# Design review: an antibody Fv against V-type ATP synthase subunit F

Target, subunit F from Candidatus Methanosuratincola: MKIFFVGSPQLADGYKIAGVDPIAVATEDDFLQALQSLASNEEAGIVLMDSDYASAVKGKVEKLKIRSKLPVFIEVPGRKTGAAVDLKAMISRIMGVNV

Starting Fv: VH: QVQLLESGGKLVKPGGSLRLSCAASGFTFSKYAMIWIRQAPGKGLEWISYIKGNGSIIIYADSLMGRFTISRDNAKNSLYLQMNSLRTEDTAVYYCARLGIVKIIRGLPLHSIDHWGQGTLVTVSS VL: DIVMTQSPLSLPVTPGEPASISCRSSQSSSLLGIGNLLEWYLQKPGQSPQLLIYLASNRASGVPDRFSGSGSGTDFTLKISRVEAEDAGVYYCMQHSFDGYTFGGGTKVEIK

This is the structural model for those sequences.
């Protein structure tokens, strides 16, 4: 099982350091296409979605969350919430493991 | 030597039901998403439904209006399409097909329809 | 919903001549700015379809180099540099979307 992040390039490096596979996107269309690709990925267990992008396409994100039993799609703070988020603690909580 | 073989196509009356099967061999069936595609006589291709390898995601074309159900039995290497409330416009050759990875781009697998069955004919007629 | 429009509907071609098939999509489908999620399929008479091109321009394994795909955004073209008899059949473009797959209406290539 793998954990992916889809979102802004500015957040992607932090996730990579935390052991999450980052997918940097620049447009809402690229965001949706990356989610579709990860939905069909047989090794994807968790997909972390940048909330700035997810909120802009809320209807499609909600549809994806409903139809997907695996991977689980989880919204995470975007750029606007700042650097106060402890990515390692958040990821450990999501995975159910200590960092 | 990937092989996909559809079966179960026959003549049915409007309003009837029919279950199609697709037997898979030559690959690890449970690791591949599968789809159904149909083609009415003399017409183009129409995607019907998608099911992920582990069955965790199922998608239907909106045009089906809930009349068809895709399922799989990974222990039997089999894909199914349950068709209910059949209409004359459902007359078609039905293909099962496999989605395989054709490229990996920056950690994202790109899938394409890399193998198709021979098809099975469903005729819906009075 | 995505609408895929192919032209021409029918294309008679003399062997050895080039052929060009157009596909227009109502929406762009791009993957990370690298390429468009557009594919071309050939259905030869009496056969199941087969993949020719993926990502708008990449040839699938075993596809001859006389086939080439091009285009971006919403407008795509399949070219056959010199048509051979075995190239006869119906060509379909197809685009991945969030909610499934959409095929074009097909272009029938006939050898004169």

Numbering is sequential along each chain. The prefixes H: and L: mark the binder's heavy and light chains, and target residues have no prefix.

The site centred on two helical stretches, Asp30 to Ser40 and Lys60 to Arg67, together with the loops after them and a strand at Ile23. In the starting design, CDR-H2 met the loops, CDR-H3 lay against Ile23 and the first helix, CDR-L1 reached Asp30 and Gln33, and CDR-L3 bridged the helices.

All structures and binding effects here came from computation, and none was measured. Each candidate was built on the best design so far, called the working design, and compared with it.

## The CDR-H2 edge and the light-chain loops

The first candidate changed H:serine 56 to arginine, L:serine 30 to leucine and L:tyrosine 101 to leucine; predicted affinity decreased sharply. H:Ser56 had rested against Lys69 and Leu70, hydrogen bonding to both backbones, while the two light-chain residues had little or no contact. The candidate could not be placed reliably on the target. Arginine may have been unwelcome beside Lys69, but its effect was not isolated.

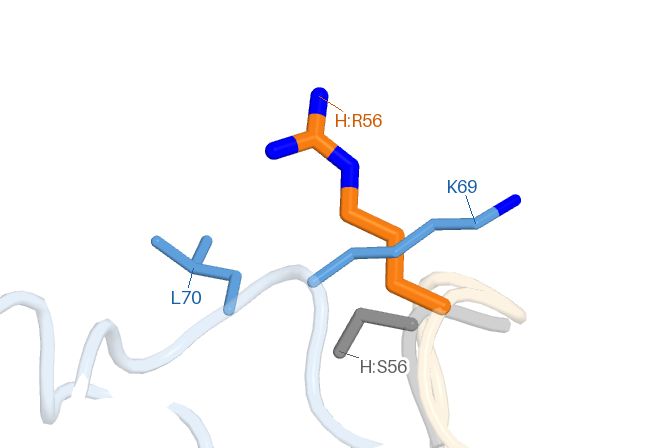
H:serine 56 to arginine, overlaid on the earlier pose, with the old side chain gray, the new one orange and target residues Lys69 and Leu70 blue. These views use one predicted model apiece and draw its polar contacts as dashes; a bond that most other predictions lack is treated as absent in the text.

As long as it included H:serine 56 to asparagine, H:isoleucine 59 to tyrosine and L:phenylalanine 98 to tyrosine, the binder was expected to underperform the working design. H:Ile59 had leaned on Arg67, and L:Phe98 on Leu32, Lys60 and Leu64. No dependable pose emerged. Extra bulk at Arg67 or a hydroxyl among the leucines could have contributed.

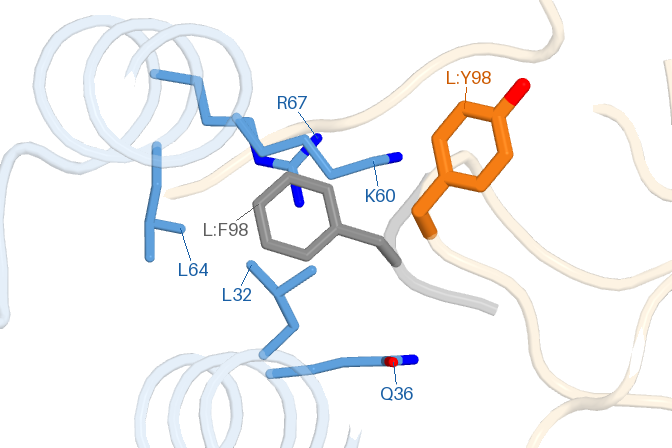
L:phenylalanine 98 to tyrosine, overlaid on the earlier pose near Leu32, Lys60 and Leu64.

For L:glycine 33 to histidine, the model expected binding to fall. The glycine had only grazed Asp30, and the candidate's placement was uncertain, so contacts did not explain the loss. Glycine allows backbone angles that other residues resist, and CDR-L1 may have needed that freedom.

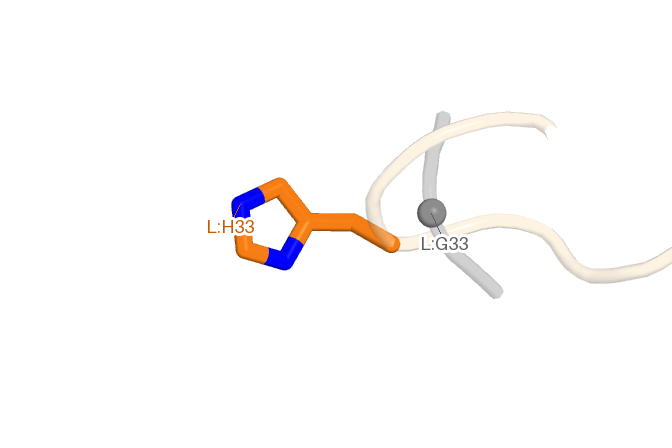
L:glycine 33 to histidine, overlaid on the earlier pose, with no target residue near enough to draw.

With H:lysine 31 to arginine, H:lysine 52 to leucine and H:proline 109 to glutamine, computed binding came out far weaker. H:Lys52 had hydrogen bonded to the backbones of Ala39, Asn41 and Leu70, tying two target segments together. H:Pro109 had met Ser37 and Asn41, and H:Lys31 had scarcely reached Glu42. Leucine's side chain cannot donate hydrogen bonds, which made it a plausible culprit, though there was no trustworthy pose to check.

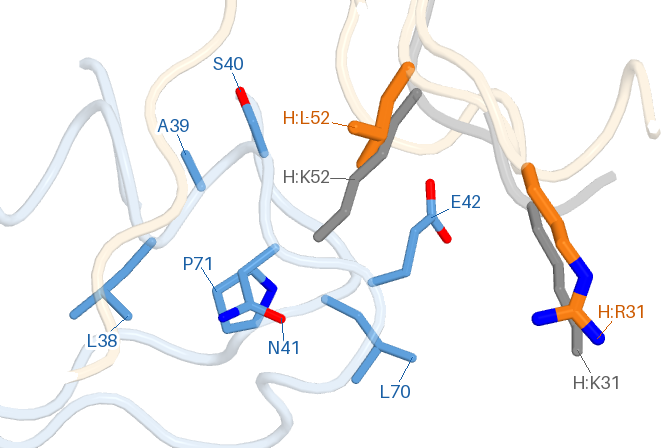
H:lysine 52 to leucine and H:lysine 31 to arginine, near Ala39, Asn41, Glu42 and Leu70.

Benchmarked against the working design, the candidate changing L:phenylalanine 98 to serine ranked lower for predicted binding. The ring had spanned Leu32, Lys60 and Leu64, while the residue's backbone bonded to Gln36 and Arg67. The new complex was not modelled with confidence, but this lone change suggested that a small polar side chain could not cover the nonpolar patch between the helices.

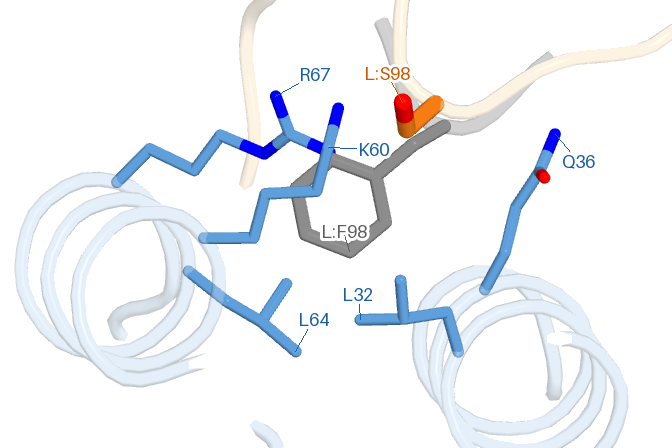
L:phenylalanine 98 to serine, overlaid on the earlier pose near Leu32, Gln36 and Leu64.

The next candidate changed H:lysine 52 to aspartate, H:serine 56 to tyrosine and L:leucine 32 to histidine; predicted affinity dropped steeply. Aspartate put a negative charge where lysine had lain beside Glu42, and histidine replaced a leucine that had touched the nonpolar Ile23. Either could have hurt, but without a settled pose the causes remained conjecture.

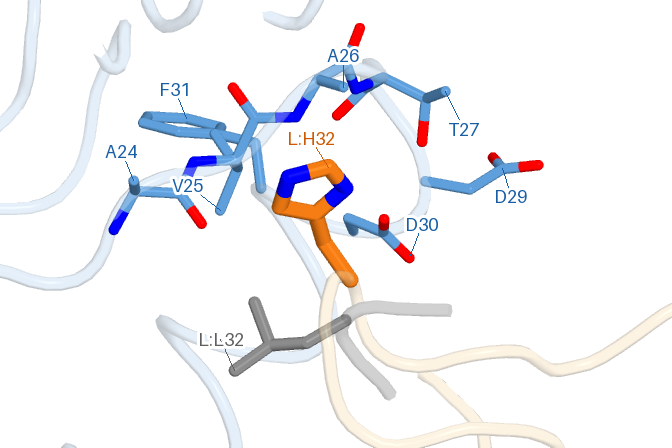
L:leucine 32 to histidine, overlaid on the earlier pose near Ala24, Val25 and Asp30.

A binder carrying H:alanine 33 to valine, L:serine 29 to isoleucine and L:serine 30 to glycine was predicted to trail the working design. Of the three original residues, only L:Ser29 had made a firm contact, a hydrogen bond to Gln33 that an isoleucine side chain cannot form. Glycine may also have loosened the loop, though the new arrangement was unresolved.

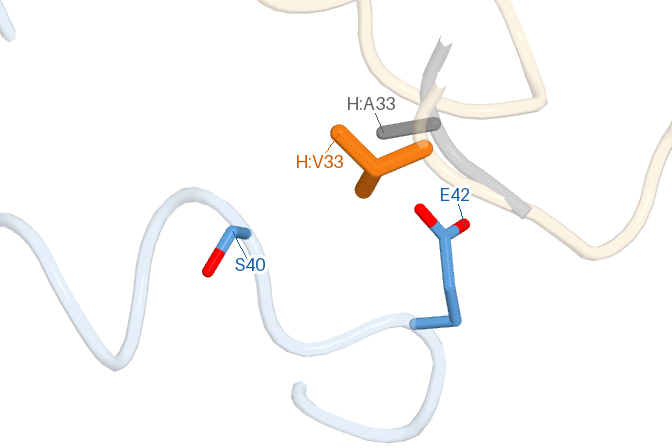
H:alanine 33 to valine, beside Ser40 and Glu42.

For H:asparagine 54 to glycine, L:serine 30 to valine and L:phenylalanine 98 to glutamine, the model expected binding to fall a long way. The first two positions had only skimmed the target, so losing the ring against Leu32 and Leu64 was the most obvious cost. No reliable complex was obtained, and the other changes may have added to the loss.

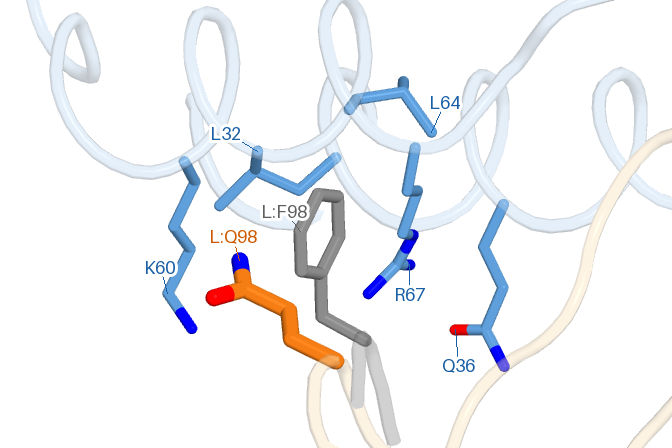
L:phenylalanine 98 to glutamine, overlaid on the earlier pose near Leu32, Lys60 and Leu64.

## The rim at Gln33, Lys69 and Asp30

With L:leucine 37 to histidine, modelled binding came out about equal to that of the working design. Leucine had rested on Gln33, whereas histidine made no lasting contact, so that packing apparently mattered little. The change was not kept.

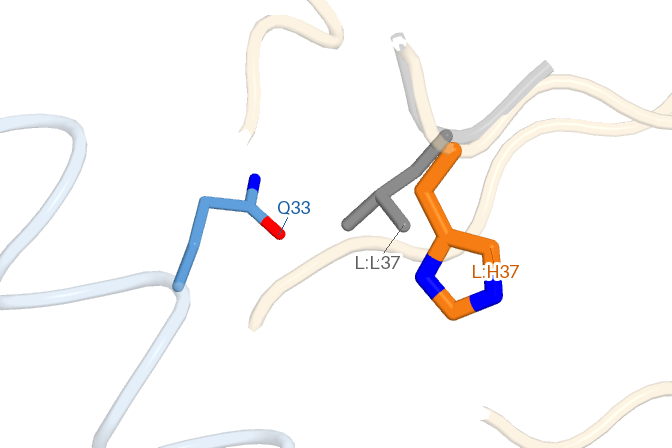
L:leucine 37 to histidine, beside Gln33.

Set against the working design, the candidate changing H:serine 56 to phenylalanine ranked about equally for predicted binding. Phenylalanine kept the backbone-to-backbone bond with Lys69 and the packing against Lys69 and Leu70, but gave up serine's bond to the Leu70 backbone. The position evidently had room for a ring, so bulk here was an unlikely sole cause of the earlier losses. Serine stayed.

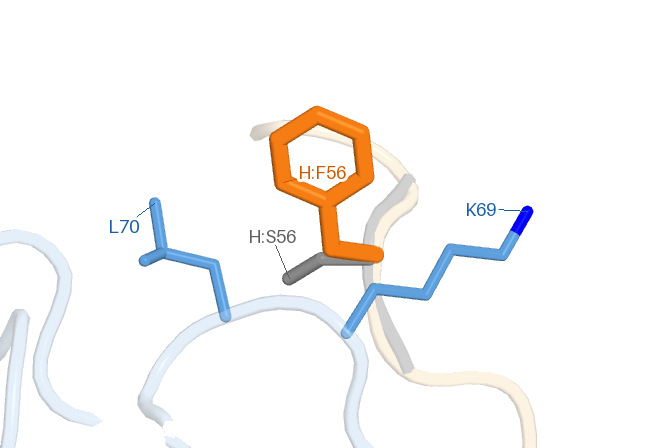
H:serine 56 to phenylalanine, beside Lys69 and Leu70.

Another candidate changed H:glycine 107 to tyrosine, L:serine 30 to threonine and L:leucine 32 to proline; predicted affinity decreased greatly. L:Leu32 had touched Ile23 and bonded through its backbone to Asp30, while H:Gly107 had just brushed Phe4. Proline lacks a backbone NH and may have broken that bond, or tyrosine may have crowded CDR-H3. The pose was too uncertain to tell.

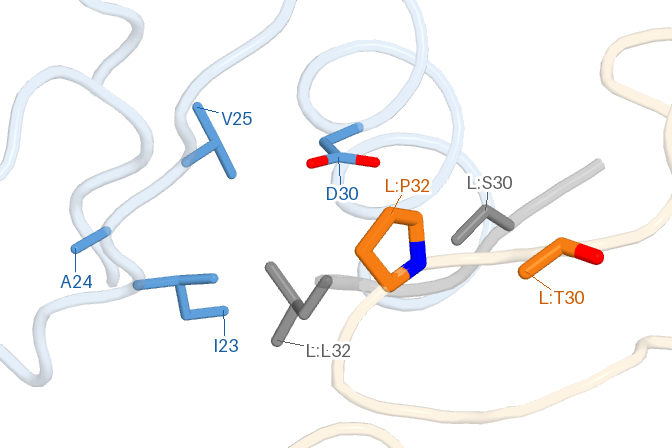
L:leucine 32 to proline and L:serine 30 to threonine, near Ile23, Val25 and Asp30.

## The stretch from Ser37 to Asn41

With H:proline 109 to phenylalanine included, the binder was expected to outbind the working design. Both residues made a backbone hydrogen bond to Ser37 and lay against Asn41, so the contacts alone did not explain the gain. A broader ring over Asn41, or release from proline's rigidity, may have helped. This candidate became the working design.

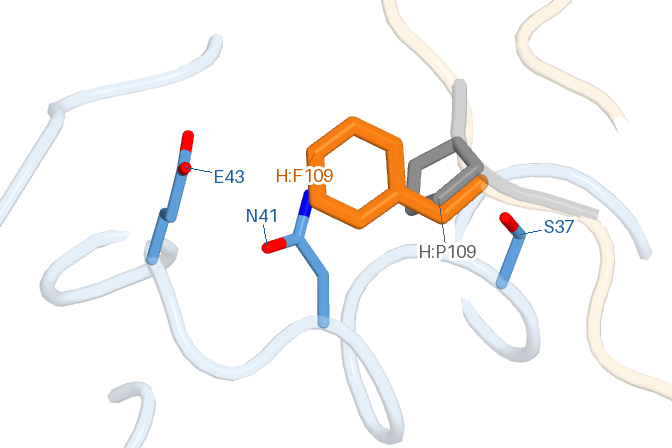
H:proline 109 to phenylalanine, near Ser37, Asn41 and Glu43.

For H:alanine 33 to glutamine, H:isoleucine 59 to valine and H:leucine 110 to phenylalanine, the model expected binding to fall. H:Gln33 reached Ser40 and bonded to its backbone, H:Val59 still met Arg67, and position H:110 remained without a stable contact. Elsewhere, H:Gly107 gained a bond to Asn41 and L:His96 one to Gln36, but L:Asp99 lost its salt bridge to Arg67. That loss may have outweighed the new hydrogen bonds. The candidate was set aside.

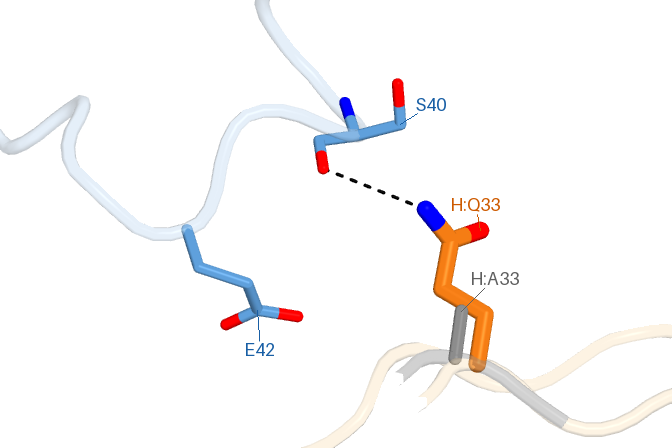
H:alanine 33 to glutamine, beside Ser40 and Glu42.

## The helix ends at Ser40 and Arg67

With H:alanine 33 to glutamine, H:isoleucine 57 to phenylalanine and L:leucine 32 to phenylalanine, computed binding came out far stronger. H:Phe57 kept isoleucine's contacts with Ala39 and Ser68 and extended to Leu64 and Arg67, apparently filling more of the space between the helices. H:Gln33 again bonded to the Ser40 backbone, and L:Phe32 lay against Asp30 and Ala34 without the earlier backbone bond.

Elsewhere, H:Ile58 gained a backbone-to-backbone bond with Arg67, L:Ser30 bonded to Gln33 and L:Phe98 reached Lys63, while H:His111 lost its packing against Ser40. The larger ring at H:57 was an attractive explanation, but no candidate tested it alone. All three changes entered the working design.

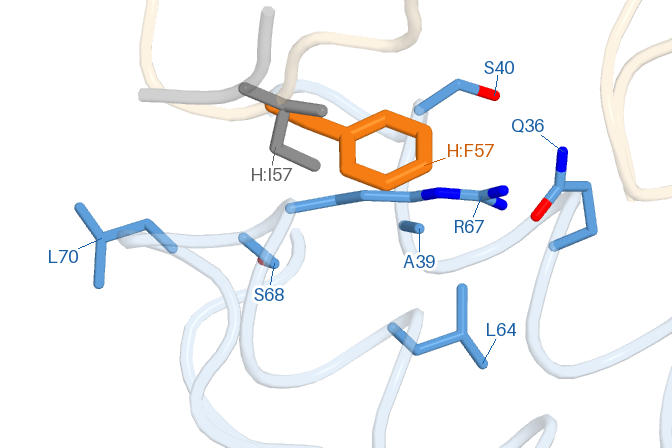
H:isoleucine 57 to phenylalanine, among Ala39, Leu64, Arg67 and Ser68.

Benchmarked against that design, the candidate changing H:phenylalanine 57 to methionine, H:phenylalanine 109 to glutamate and L:phenylalanine 98 to asparagine ranked lower for predicted binding. H:Met57 no longer reached Leu64, H:Glu109 kept the Ser37 bond but left Asn41, and L:Asn98 lay against Gln36 instead of Lys60, Lys63 and Leu64. The bond from H:Ile58 to Arg67 also disappeared. New packing at Ser40 and Val25 seemingly could not repay the loss of three rings.

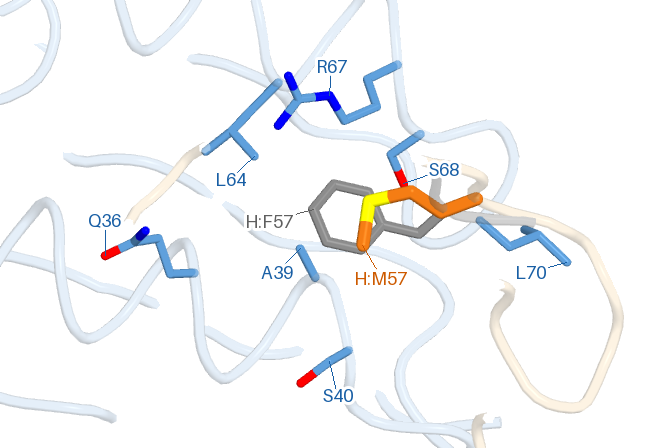
H:phenylalanine 57 to methionine, among Ala39, Leu64, Arg67 and Ser68.

A further candidate changed H:asparagine 54 to tyrosine, H:serine 56 to glutamine and H:arginine 106 to leucine; predicted affinity decreased. H:Asn54 had by then formed a backbone bond to Glu42, which tyrosine lost, and H:Leu106 gave up a faint contact with Ile23. H:Gln56 bonded to Glu42 and to the backbones of Lys69 and Leu70, but L:Ser30 lost its bond to Gln33. These mixed exchanges pointed to no single cause, and the working design stood.

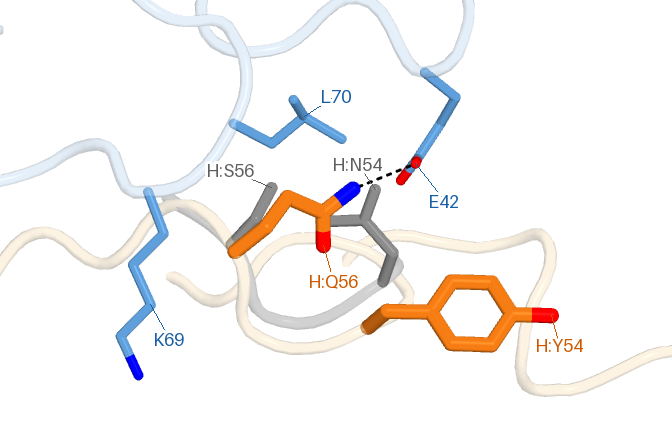
H:serine 56 to glutamine and H:asparagine 54 to tyrosine, near Glu42, Lys69 and Leu70.

As long as it carried H:isoleucine 59 to valine, H:histidine 111 to phenylalanine and L:glycine 35 to asparagine, the binder was predicted to outbind the working design. H:Phe111 settled against Ser40, which histidine had been only brushing. H:Val59 kept the Arg67 contact, and L:Asn35 made no persistent one. H:Gln33 packed against Ser40 and moved its bond from the backbone to the side chain, H:Tyr50 gained a bond to Gln36, and L:Phe32 left Ala34. A closer fit around Ser40 may have explained the gain, though no change was isolated. All three were carried forward.

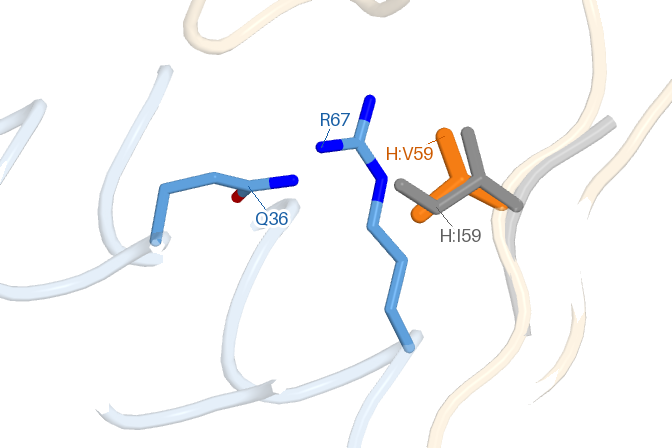
H:isoleucine 59 to valine, beside Gln36 and Arg67.

For H:phenylalanine 57 to alanine, L:leucine 31 to tyrosine and L:phenylalanine 98 to asparagine, the model expected binding to fall heavily. The two rings had shared Leu64 and between them covered Leu32, Ala39, Lys60, Arg67 and Ser68, whereas L:Leu31 had been marginal. No convincing pose was found, plausibly because both nonpolar bridges between the helices were gone.

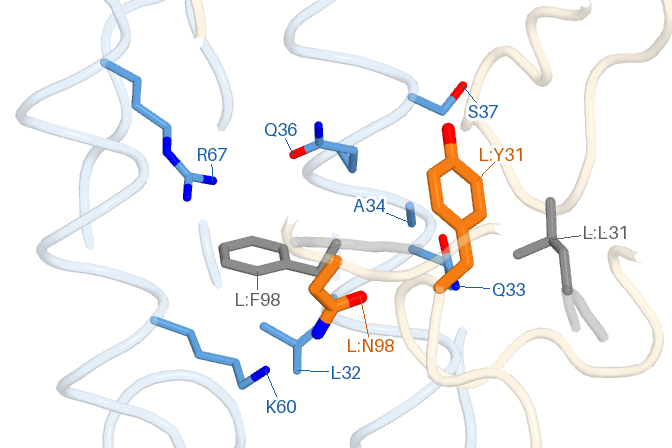
L:phenylalanine 98 to asparagine and L:leucine 31 to tyrosine, overlaid on the earlier pose near Leu32, Gln33, Lys60 and Arg67.

## The whole interface

The best design overall carried H:Gln33, H:Phe57, H:Val59, H:Phe109, H:Phe111, L:Phe32 and L:Asn35. Its predicted binding was far better than that of the starting Fv, and its interface was modelled with confidence.

Final Fv: VH: QVQLLESGGKLVKPGGSLRLSCAASGFTFSKYQMIWIRQAPGKGLEWISYIKGNGSFIVYADSLMGRFTISRDNAKNSLYLQMNSLRTEDTAVYYCARLGIVKIIRGLFLFSIDHWGQGTLVTVSS VL: DIVMTQSPLSLPVTPGEPASISCRSSQSSSLFGINNLLEWYLQKPGQSPQLLIYLASNRASGVPDRFSGSGSGTDFTLKISRVEAEDAGVYYCMQHSFDGYTFGGGTKVEIK

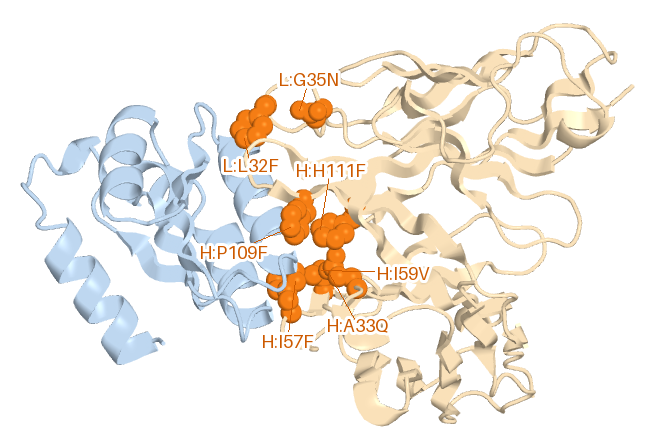
The final complex, with the target pale blue, the binder pale orange and side chains that differ from the start shown as orange spheres.

The predictions favored aromatic coverage between the helices, with phenylalanine at H:57 and L:98 around Leu64. Near Ser40 and Asn41 they favored phenylalanine at H:109 and H:111, with glutamine at H:33 as a hydrogen-bond partner. Single changes supported only L:Phe98 and H:Phe109 among these. The rest came in combinations, and H:Gln33, like H:Val59, appeared in both a gain and a loss.

The favored designs also kept H:Lys52 as a donor to the target's backbone, nonpolar H:Leu108 against Ile23 and Leu38, and L:Ser29 bonded to Gln33, along with backbone bonds from CDR-H2 to Glu42, Arg67 and Lys69. Phenylalanine at H:56 and histidine at L:37 were tolerated without benefit.

The predictions argued against a small or polar residue at L:98 and against histidine in place of L:Gly33. On the weaker evidence of combined changes, they also disfavored replacing H:Lys52, removing the ring at H:57, and putting proline or histidine at L:32.